# Recognition of a response regulator by a helical minibinder

The target is a response regulator from Ktedonobacterales, or possibly one domain of it. Its binding site combines a nonpolar helical surface, an exposed stretch of loop backbone and several charged side chains.

Target sequence: MIQQETCSPAQTTSPAFKLIIVVEDDADFGACLIQMIREETPYRAIHAHDAFEALRMTGHFKFDLFLLDYQLPGIDGLDLYDLLRSTEGHENVPALFITASSRLPQKELEKRKLHSLYKPFELDELTRTLRELLEPQEA

Starting binder, 78 residues: MMTFEEVKEEFEGLSDEEKIALLAEALEYFAENGDREGFRRLNILLLRNRREMSEEEIEEKADEQVDALWEHRERLRQ

Modelled complex:
């Protein structure tokens, strides 16, 4: 018999998993990000291929972090950030921007106190930054 | 049956929070319905409401974003 009879109180203070939405229009890079999060963190992630898919998903899921490419077709990642935070239950969700663009609006990011990673980045830099945003230090 | 003019009239009477929610819905609607010019004009409203940019910069960025979206959708069809 396996040890499943040792029933811990599953609901006392067990944390629900943290859920990340990854908004990236490049399918291969998006899949890579999902795999890195799945394999290297305890978090779960969903890939949205464009801004509108991401907005629709906020009606179905409650996200704990927005991982946004800045350069997205139609609506850039900064405007998407504002739109996502307007959806119910997402008013205070942190964001991490990933970008290859030298045209990143640094002043707009600083005003909103937003974090960014410049591509290419190291895997441990990504996982460390995700942890900092999702796991408050003063615990 | 949403038109840009109807959205603009409603937009002007809304709170800041409601304005953003309306734009999110309207931008998706015009993108899904292939209304390129409506999408572009909505993008201009969004940028004007949220960013510190000149009108010339806003129009240029809206054109770039619309072009990128329509190009993206073309690639997905092929």
């Amino acid at each position: 018999m396996i040890q499943q009879e040792t029933c811990s109180p599953a609901q006392t203070t067990s944390p629900a998993f943290k859920l990340i939405i990854v908004v990236e229009d490049d399918a291969d890079f998006g899949a890579c990000l999902i795999q890195m999060i799945r394999e290297e963190t305890p978090y779960r992630a969903i890939h949205a291929h464009d801004a509108f898919e991401a907005l629709r998903m906020t009606g179905h899921f409650k996200f704990d972090l927005f991982l946004l490419d800045y350069q997205l077709p139609g609506i850039d990642g900064l405007d998407l950030y504002d739109l996502l935070r307007s959806t119910e239950g997402h008013e205070n969700v942190p964001a991490l921007f990933i970008t290859a663009s030298s045209r990143l609006p640094q002043k707009e990011l600083e005003k909103r106190k937003l974090h960014s990673l410049y591509k290419p980045f190291e895997l441990d830099e990504l996982t460390r930054t995700l942890r900092e945003l999702l796991e408050p230090q003063e615990a | 049956m949403m038109t840009f003019e109807e959205v603009k009239e409603e937009f002007e009477g809304l709170s800041d929070e409601e304005k953003i929610a309306l734009l999110a819905e309207a931008l998706e609607y015009f993108a899904e319905n292939g209304d390129r010019e409506g999408f572009r004009r909505l993008n201009i409203l969004l940028l004007r409401n949220r960013r510190e940019m000149s009108e010339e910069e806003i129009e240029e960025k809206a054109d770039e974003q619309v072009d990128a979206l329509w190009e993206h959708r073309e690639r997905l069809r092929q």

All structures and changes in binding described here are computed, not measured. Each step makes replacements in the template, the best binder up to that point.

## 1. Positions 46, 50, 52 and 69

Methionine in place of Leu46, isoleucine for Arg50, and valines for Glu52 and Leu69 leave the predicted hold on the target far looser. No reliable pose emerges. In the template, Leu46 rests on the target's Asp79 and Leu83, Arg50 pairs with its Asp82, and Leu69 covers its Pro73 and Gly74. The loss cannot be traced to one replacement, and the template stands.

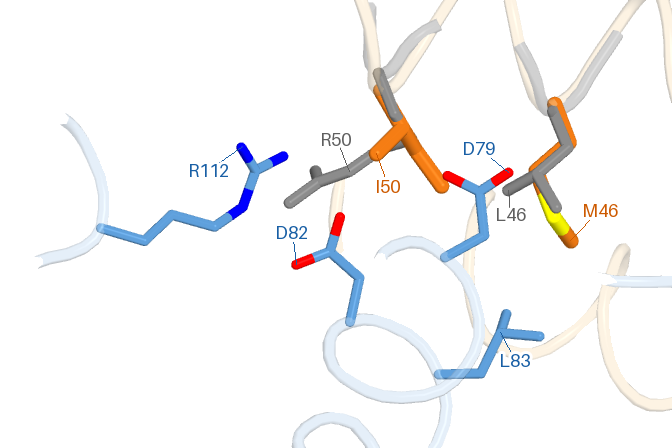
Ile50 and Met46, laid onto the template's pose near target Asp79, Asp82, Leu83 and Arg112, with old side chains gray, new ones orange and target residues blue. Each close-up shows one of several predicted models, with close polar atoms joined by dashes; the text goes by what most predictions agree on, which may be fewer bonds.

## 2. Position 28

Bearing methionine in place of Glu28, the binder is predicted to bind more strongly. The glutamate lay against the target's Phe52 and formed a salt bridge with its Arg56. Methionine gives up that bridge, keeps Phe52 and reaches the target's Leu55, while binder Leu69 also settles against Phe52. A flexible, nonpolar chain probably suits this greasy patch better than a carboxylate, which is costly to strip of water. This variant becomes the template.

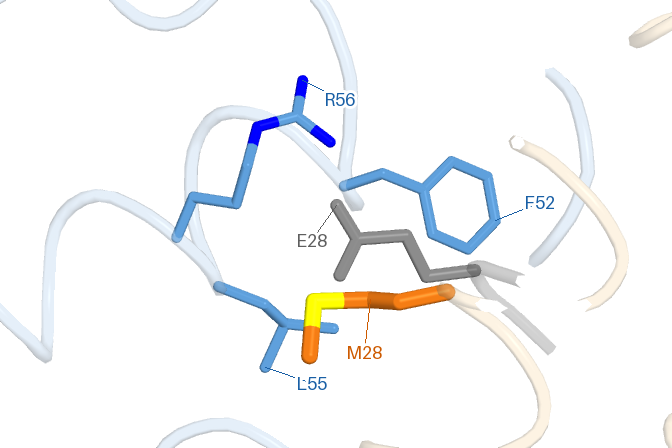
Methionine replacing Glu28, beside target Phe52, Leu55 and Arg56.

## 3. Position 46

Calculations indicate that histidine in place of Leu46 strongly disfavors complex formation. Histidine retains contact with the target's Asp79 and Leu83 and even adds a hydrogen bond to Asp79, so the contacts alone do not explain the loss. Its rigid, polar ring may tolerate burial less well than leucine, which is retained.

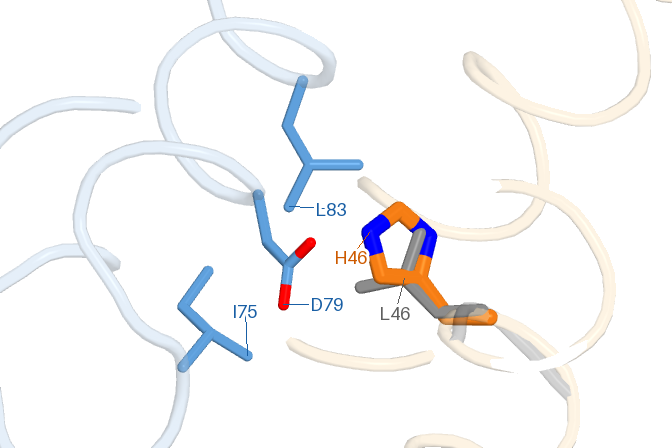
Histidine replacing Leu46, with target Ile75, Asp79 and Leu83.

## 4. Positions 65 and 72

Here arginine in place of Gln65, with tyrosine in place of His72, raises predicted binding. Arginine still lies along the target's Gly74 and Ile75, trading a backbone hydrogen bond for salt bridges with its Asp76 and Asp79. Tyrosine keeps histidine's contact with target Pro73, extends to Asp25 and Asp50, and hydrogen-bonds to the backbone of His49.

Meanwhile, binder Lys61 loses its bridge to target Asp76, and binder Leu46 parts from target Leu83. Either better charge pairing or broader coverage could account for the gain, and both replacements enter the template.

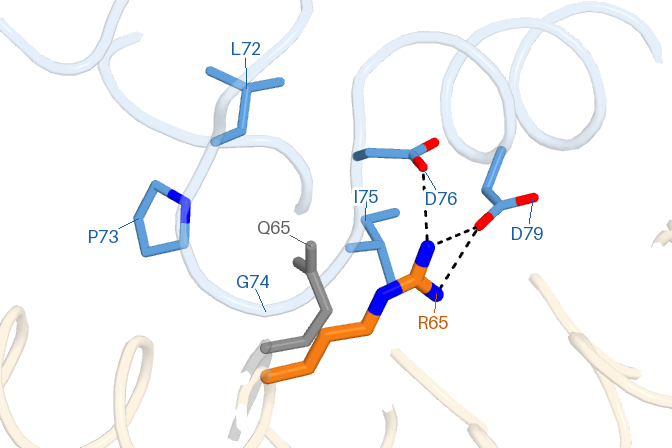
Arginine replacing Gln65, along the target segment from Leu72 to Asp76 and near Asp79.

## 5. Position 39

Tyrosine in place of Phe39 leaves the predicted hold about as it was. Both rings lie against the target's Phe52 and Gly74. The new hydroxyl can bond to the Gly74 backbone, but binder Asn43 loses its own bond there, so the exchange may simply break even. Phenylalanine stays.

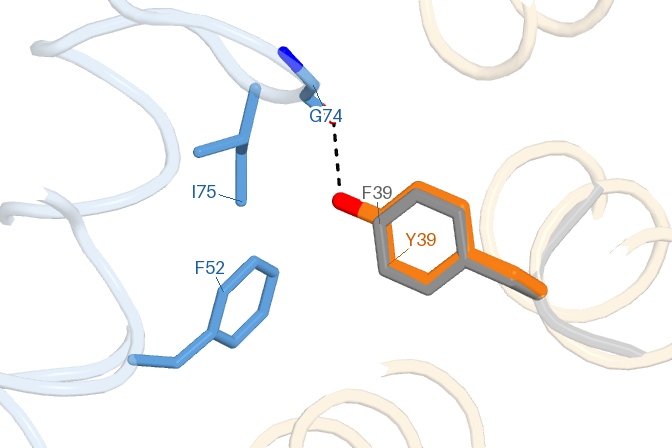
Tyrosine replacing Phe39, beside target Phe52, Gly74 and Ile75.

## 6. Positions 21, 43, 46 and 65

Bearing glycine in place of Ala21, glutamine for Asn43, phenylalanine for Leu46 and leucine for Arg65, the binder is predicted to bind far less strongly. It adopts no dependable pose. Leucine cannot reproduce arginine's bridges to the target's Asp76 and Asp79, and glycine tends to destabilize helices, but neither effect is isolated. The set is discarded.

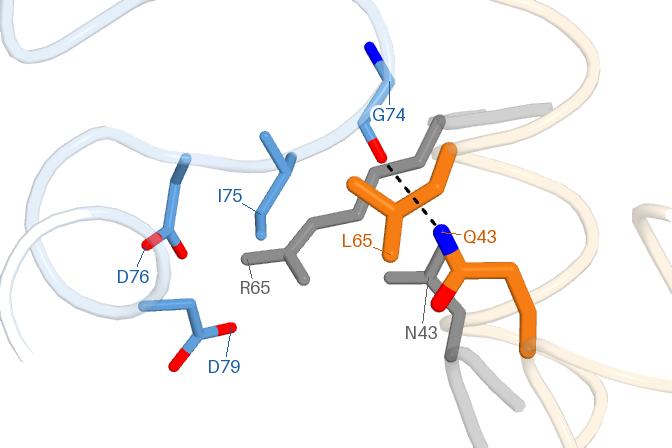
Leu65 and Gln43 replacing arginine and asparagine, near target Gly74, Ile75, Asp76 and Asp79.

## 7. Positions 23, 27, 51 and 73

Isoleucine in place of Leu23, phenylalanine for Leu27, glutamine for Arg51 and methionine for Arg73 strongly disfavor complex formation in the calculations. Ile23 and Phe27 meet the target's Leu83 more fully than the leucines did, and Phe27 also presses on its Phe52 and Ile75. Gln51, however, loses arginine's bridges to target Asp76 and Asp79. The added packing may not repay that loss, or may crowd neighboring residues. The template is unchanged.

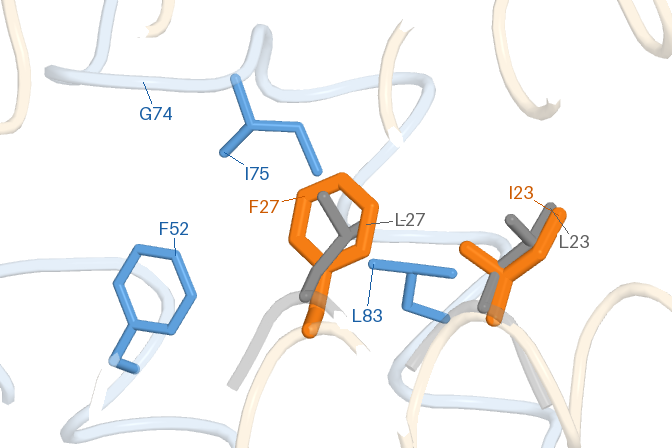
Phe27 and Ile23 replacing leucines, near target Phe52, Gly74, Ile75 and Leu83.

## 8. Positions 20, 23, 24 and 27

Here lysine in place of Ile20, tryptophan for Leu23, serine for Ala24 and isoleucine for Leu27 sharply lower predicted binding. Ile20 covered the target's Asp82, Leu83 and Ser86, whereas lysine keeps only Ser86. Serine merely grazes Leu83, on which alanine sat, and the bulky tryptophan adds little contact. Poorer nonpolar cover for Leu83 is a plausible cause, and none of these is kept.

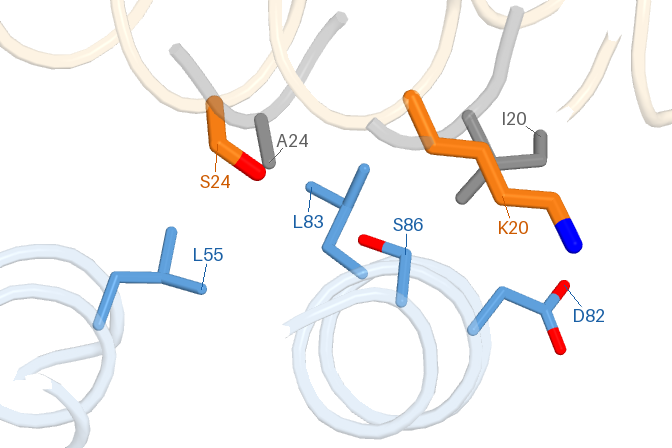
Lys20 and Ser24 replacing isoleucine and alanine, near target Leu55, Asp82, Leu83 and Ser86.

## 9. Position 21

Glutamine in place of Ala21 leaves the modelled hold essentially unchanged. Alanine only brushed the target's Ser86; glutamine lies against it and bonds to its backbone, while binder Ile20 loses touch with target Asp82. A hydrogen bond at the rim probably gains little over one to water. Alanine remains.

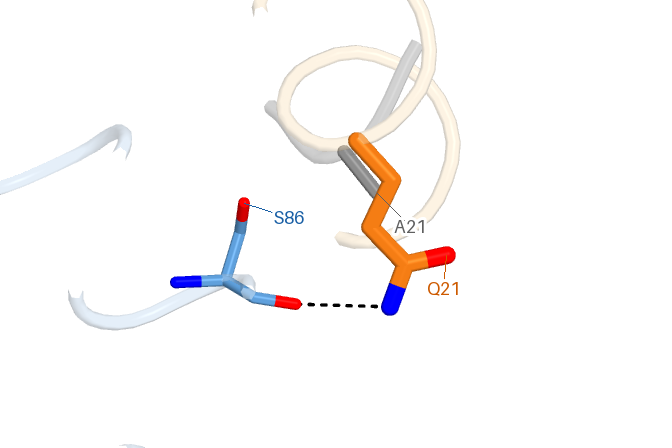
Glutamine replacing Ala21, beside target Ser86.

## 10. Position 17

With lysine in place of Glu17, the binder is expected to bind with much the same strength. Glutamate had no lasting target contact, and lysine only skims the target's Glu91. These opposite charges seem too loosely associated to matter, and the template stands.

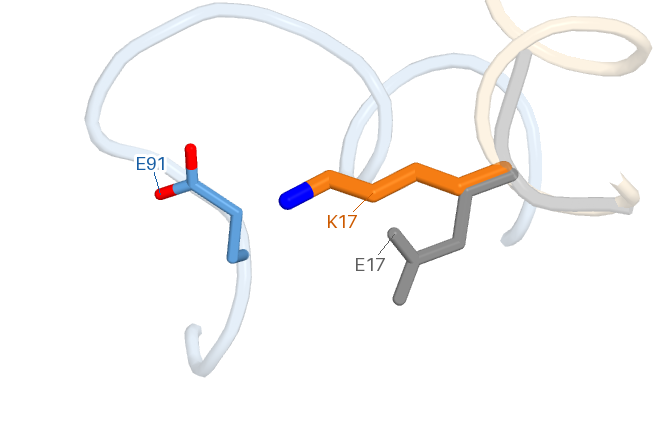
Lysine replacing Glu17, near target Glu91.

## 11. Positions 17 and 39

Calculations indicate that lysine in place of Glu17, with tyrosine in place of Phe39, is roughly neutral toward complex formation. Lysine makes no persistent contact, and Tyr39 again takes over from binder Asn43 at the target's Gly74 backbone. A new hydrogen bond from binder Tyr72 to target Asp50 brings no evident net benefit. Neither replacement is adopted.

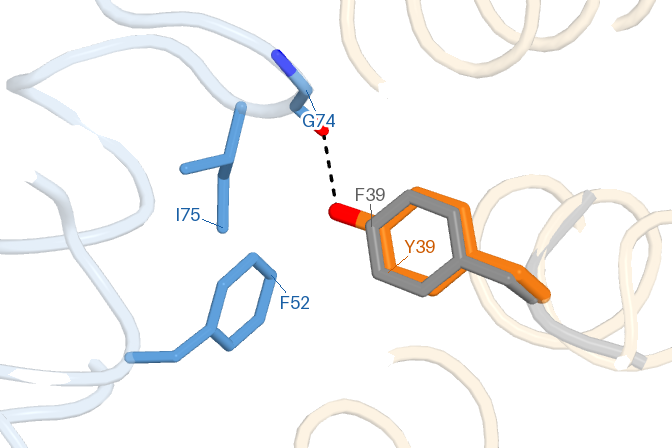
Tyrosine replacing Phe39 in the paired variant, with target Phe52, Gly74 and Ile75.

## 12. Positions 27, 50, 69 and 72

Here arginine in place of Leu27, tyrosine for Arg50, methionine for Leu69 and isoleucine for Tyr72 greatly lower predicted binding. No trustworthy pose is found. Arg27 would bring charge near the target's nonpolar Phe52 and Leu83, and Ile72 has no hydroxyl to offer the backbone of its His49. Both explanations are conjectural, and the template is retained.

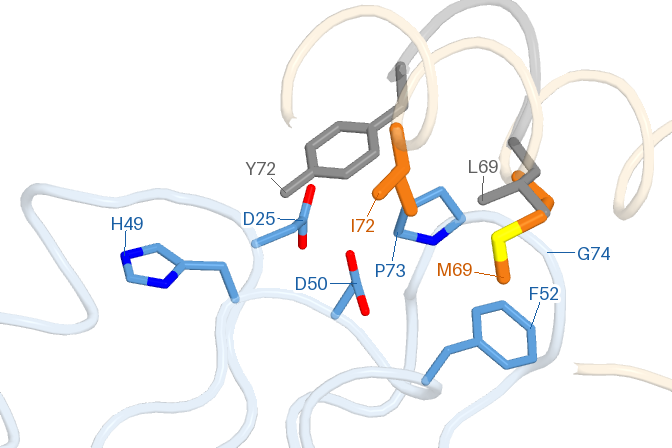
Ile72 and Met69, laid onto the template's pose near target Asp25, His49, Asp50, Phe52, Pro73 and Gly74.

## 13. Position 1

Glycine in place of Met1 leaves the predicted hold about where it was. Neither residue engages the target from this end of the chain, and methionine stays.

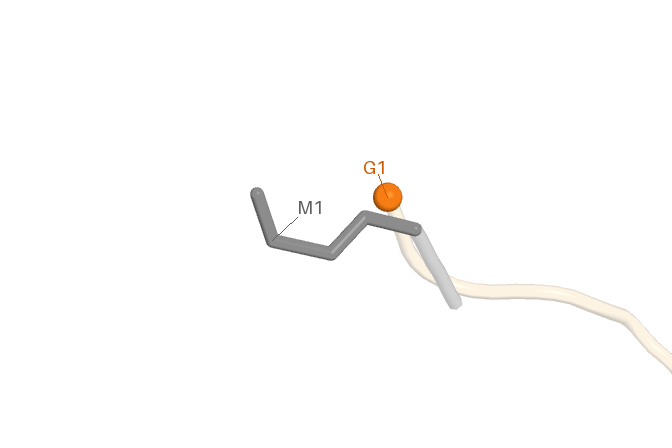
Glycine replacing Met1, with no target residue close enough to draw.

## 14. Positions 17 and 21

Bearing lysine in place of Glu17 and glutamine in place of Ala21, the binder has nearly unchanged predicted affinity. As they did separately, lysine grazes the target's Glu91 and glutamine bonds to its Ser86 backbone. These peripheral contacts appear no more useful together, and the pair is set aside.

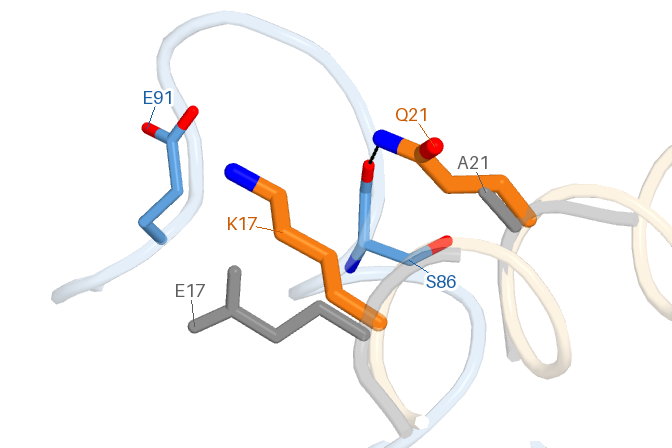
Gln21 and Lys17 replacing alanine and glutamate, near target Ser86 and Glu91.

## 15. Positions 31, 32, 50 and 68

Lysine in place of Ala31, tyrosine for Glu32, serine for Arg50 and valine for Ala68 are calculated to disfavor complex formation strongly. Lys31 and Val68 keep the alanines' contacts with the target's Phe52 and Pro73, respectively. Tyr32 lies on its Phe52 and Arg56 but forfeits the salt bridge to Arg56, while Ser50 gives up the bridge to its Asp82. Lost charge pairing, or a lysine beside Phe52, could be responsible. The template stands.

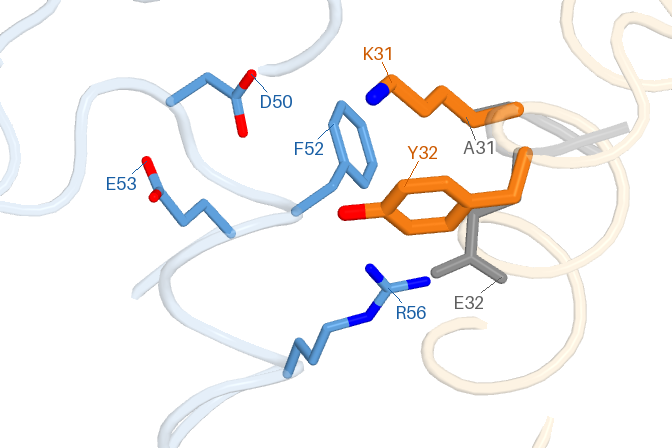
Tyr32 and Lys31 replacing glutamate and alanine, near target Asp50, Phe52, Glu53 and Arg56.

## 16. Positions 20, 25, 50 and 68

Here leucine in place of Ile20, arginine for Glu25, phenylalanine for Arg50 and serine for Ala68 raise predicted binding. Leu20 keeps nonpolar cover on the target's Asp82 and Leu83, and position 25 still has no stable target contact. Phe50 sacrifices the bridge to target Asp82 but removes a positive charge near target Arg112. Ser68 trades contact with target Pro73 for a hydrogen bond to the Gly74 backbone, which binder Asn43 releases.

Relief of repulsion may help, although other uncharged residues at position 50 appeared in much poorer variants. No single replacement can be credited, and all are carried forward.

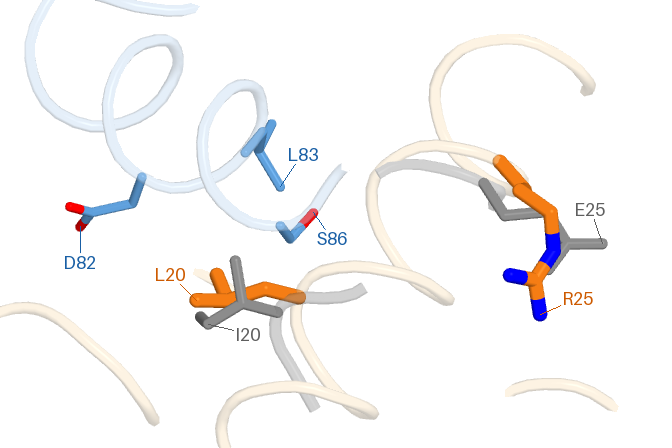
Leu20 and Arg25 replacing isoleucine and glutamate, with target Asp82, Leu83 and Ser86.

## What the target asks of a binder

The design from step 16 is the best overall, with a confidently modelled interface and far stronger predicted binding than the starting binder.

Final sequence: MMTFEEVKEEFEGLSDEEKLALLARALMYFAENGDREGFRRLNILLLRNFREMSEEEIEEKADERVDSLWEYRERLRQ

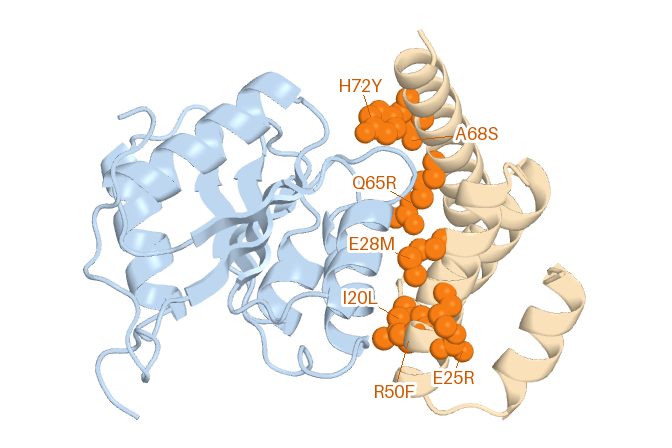
The final complex, with the target pale blue, the binder pale orange and side chains that differ from the start as orange spheres.

The predictions favor nonpolar cover for the target's Phe52, Leu55 and Leu83, supplied by binder Leu20, Ala24, Met28, Ala31, Phe39 and Leu69. Methionine at 28 is the one gain traced to a single replacement. Leucine is preferred to histidine at binder position 46, despite the latter's hydrogen bond.

Around this core, the favored design sets Arg51 and Arg65 against the target's Asp76 and Asp79, and Glu32 against its Arg56. Binder Tyr72 spans target Pro73 and Asp50 and bonds to the His49 backbone, while the small hydroxyl side chain of binder Ser68 meets the target's Gly74 backbone.

The predictions argue against removing those salt bridges or adding polar groups at binder positions 20, 24, 27 and 31, though that evidence comes from combined replacements. The bridge from binder position 50 appears dispensable. Extra polar contacts from binder positions 17, 21 and 39 bring no predicted advantage.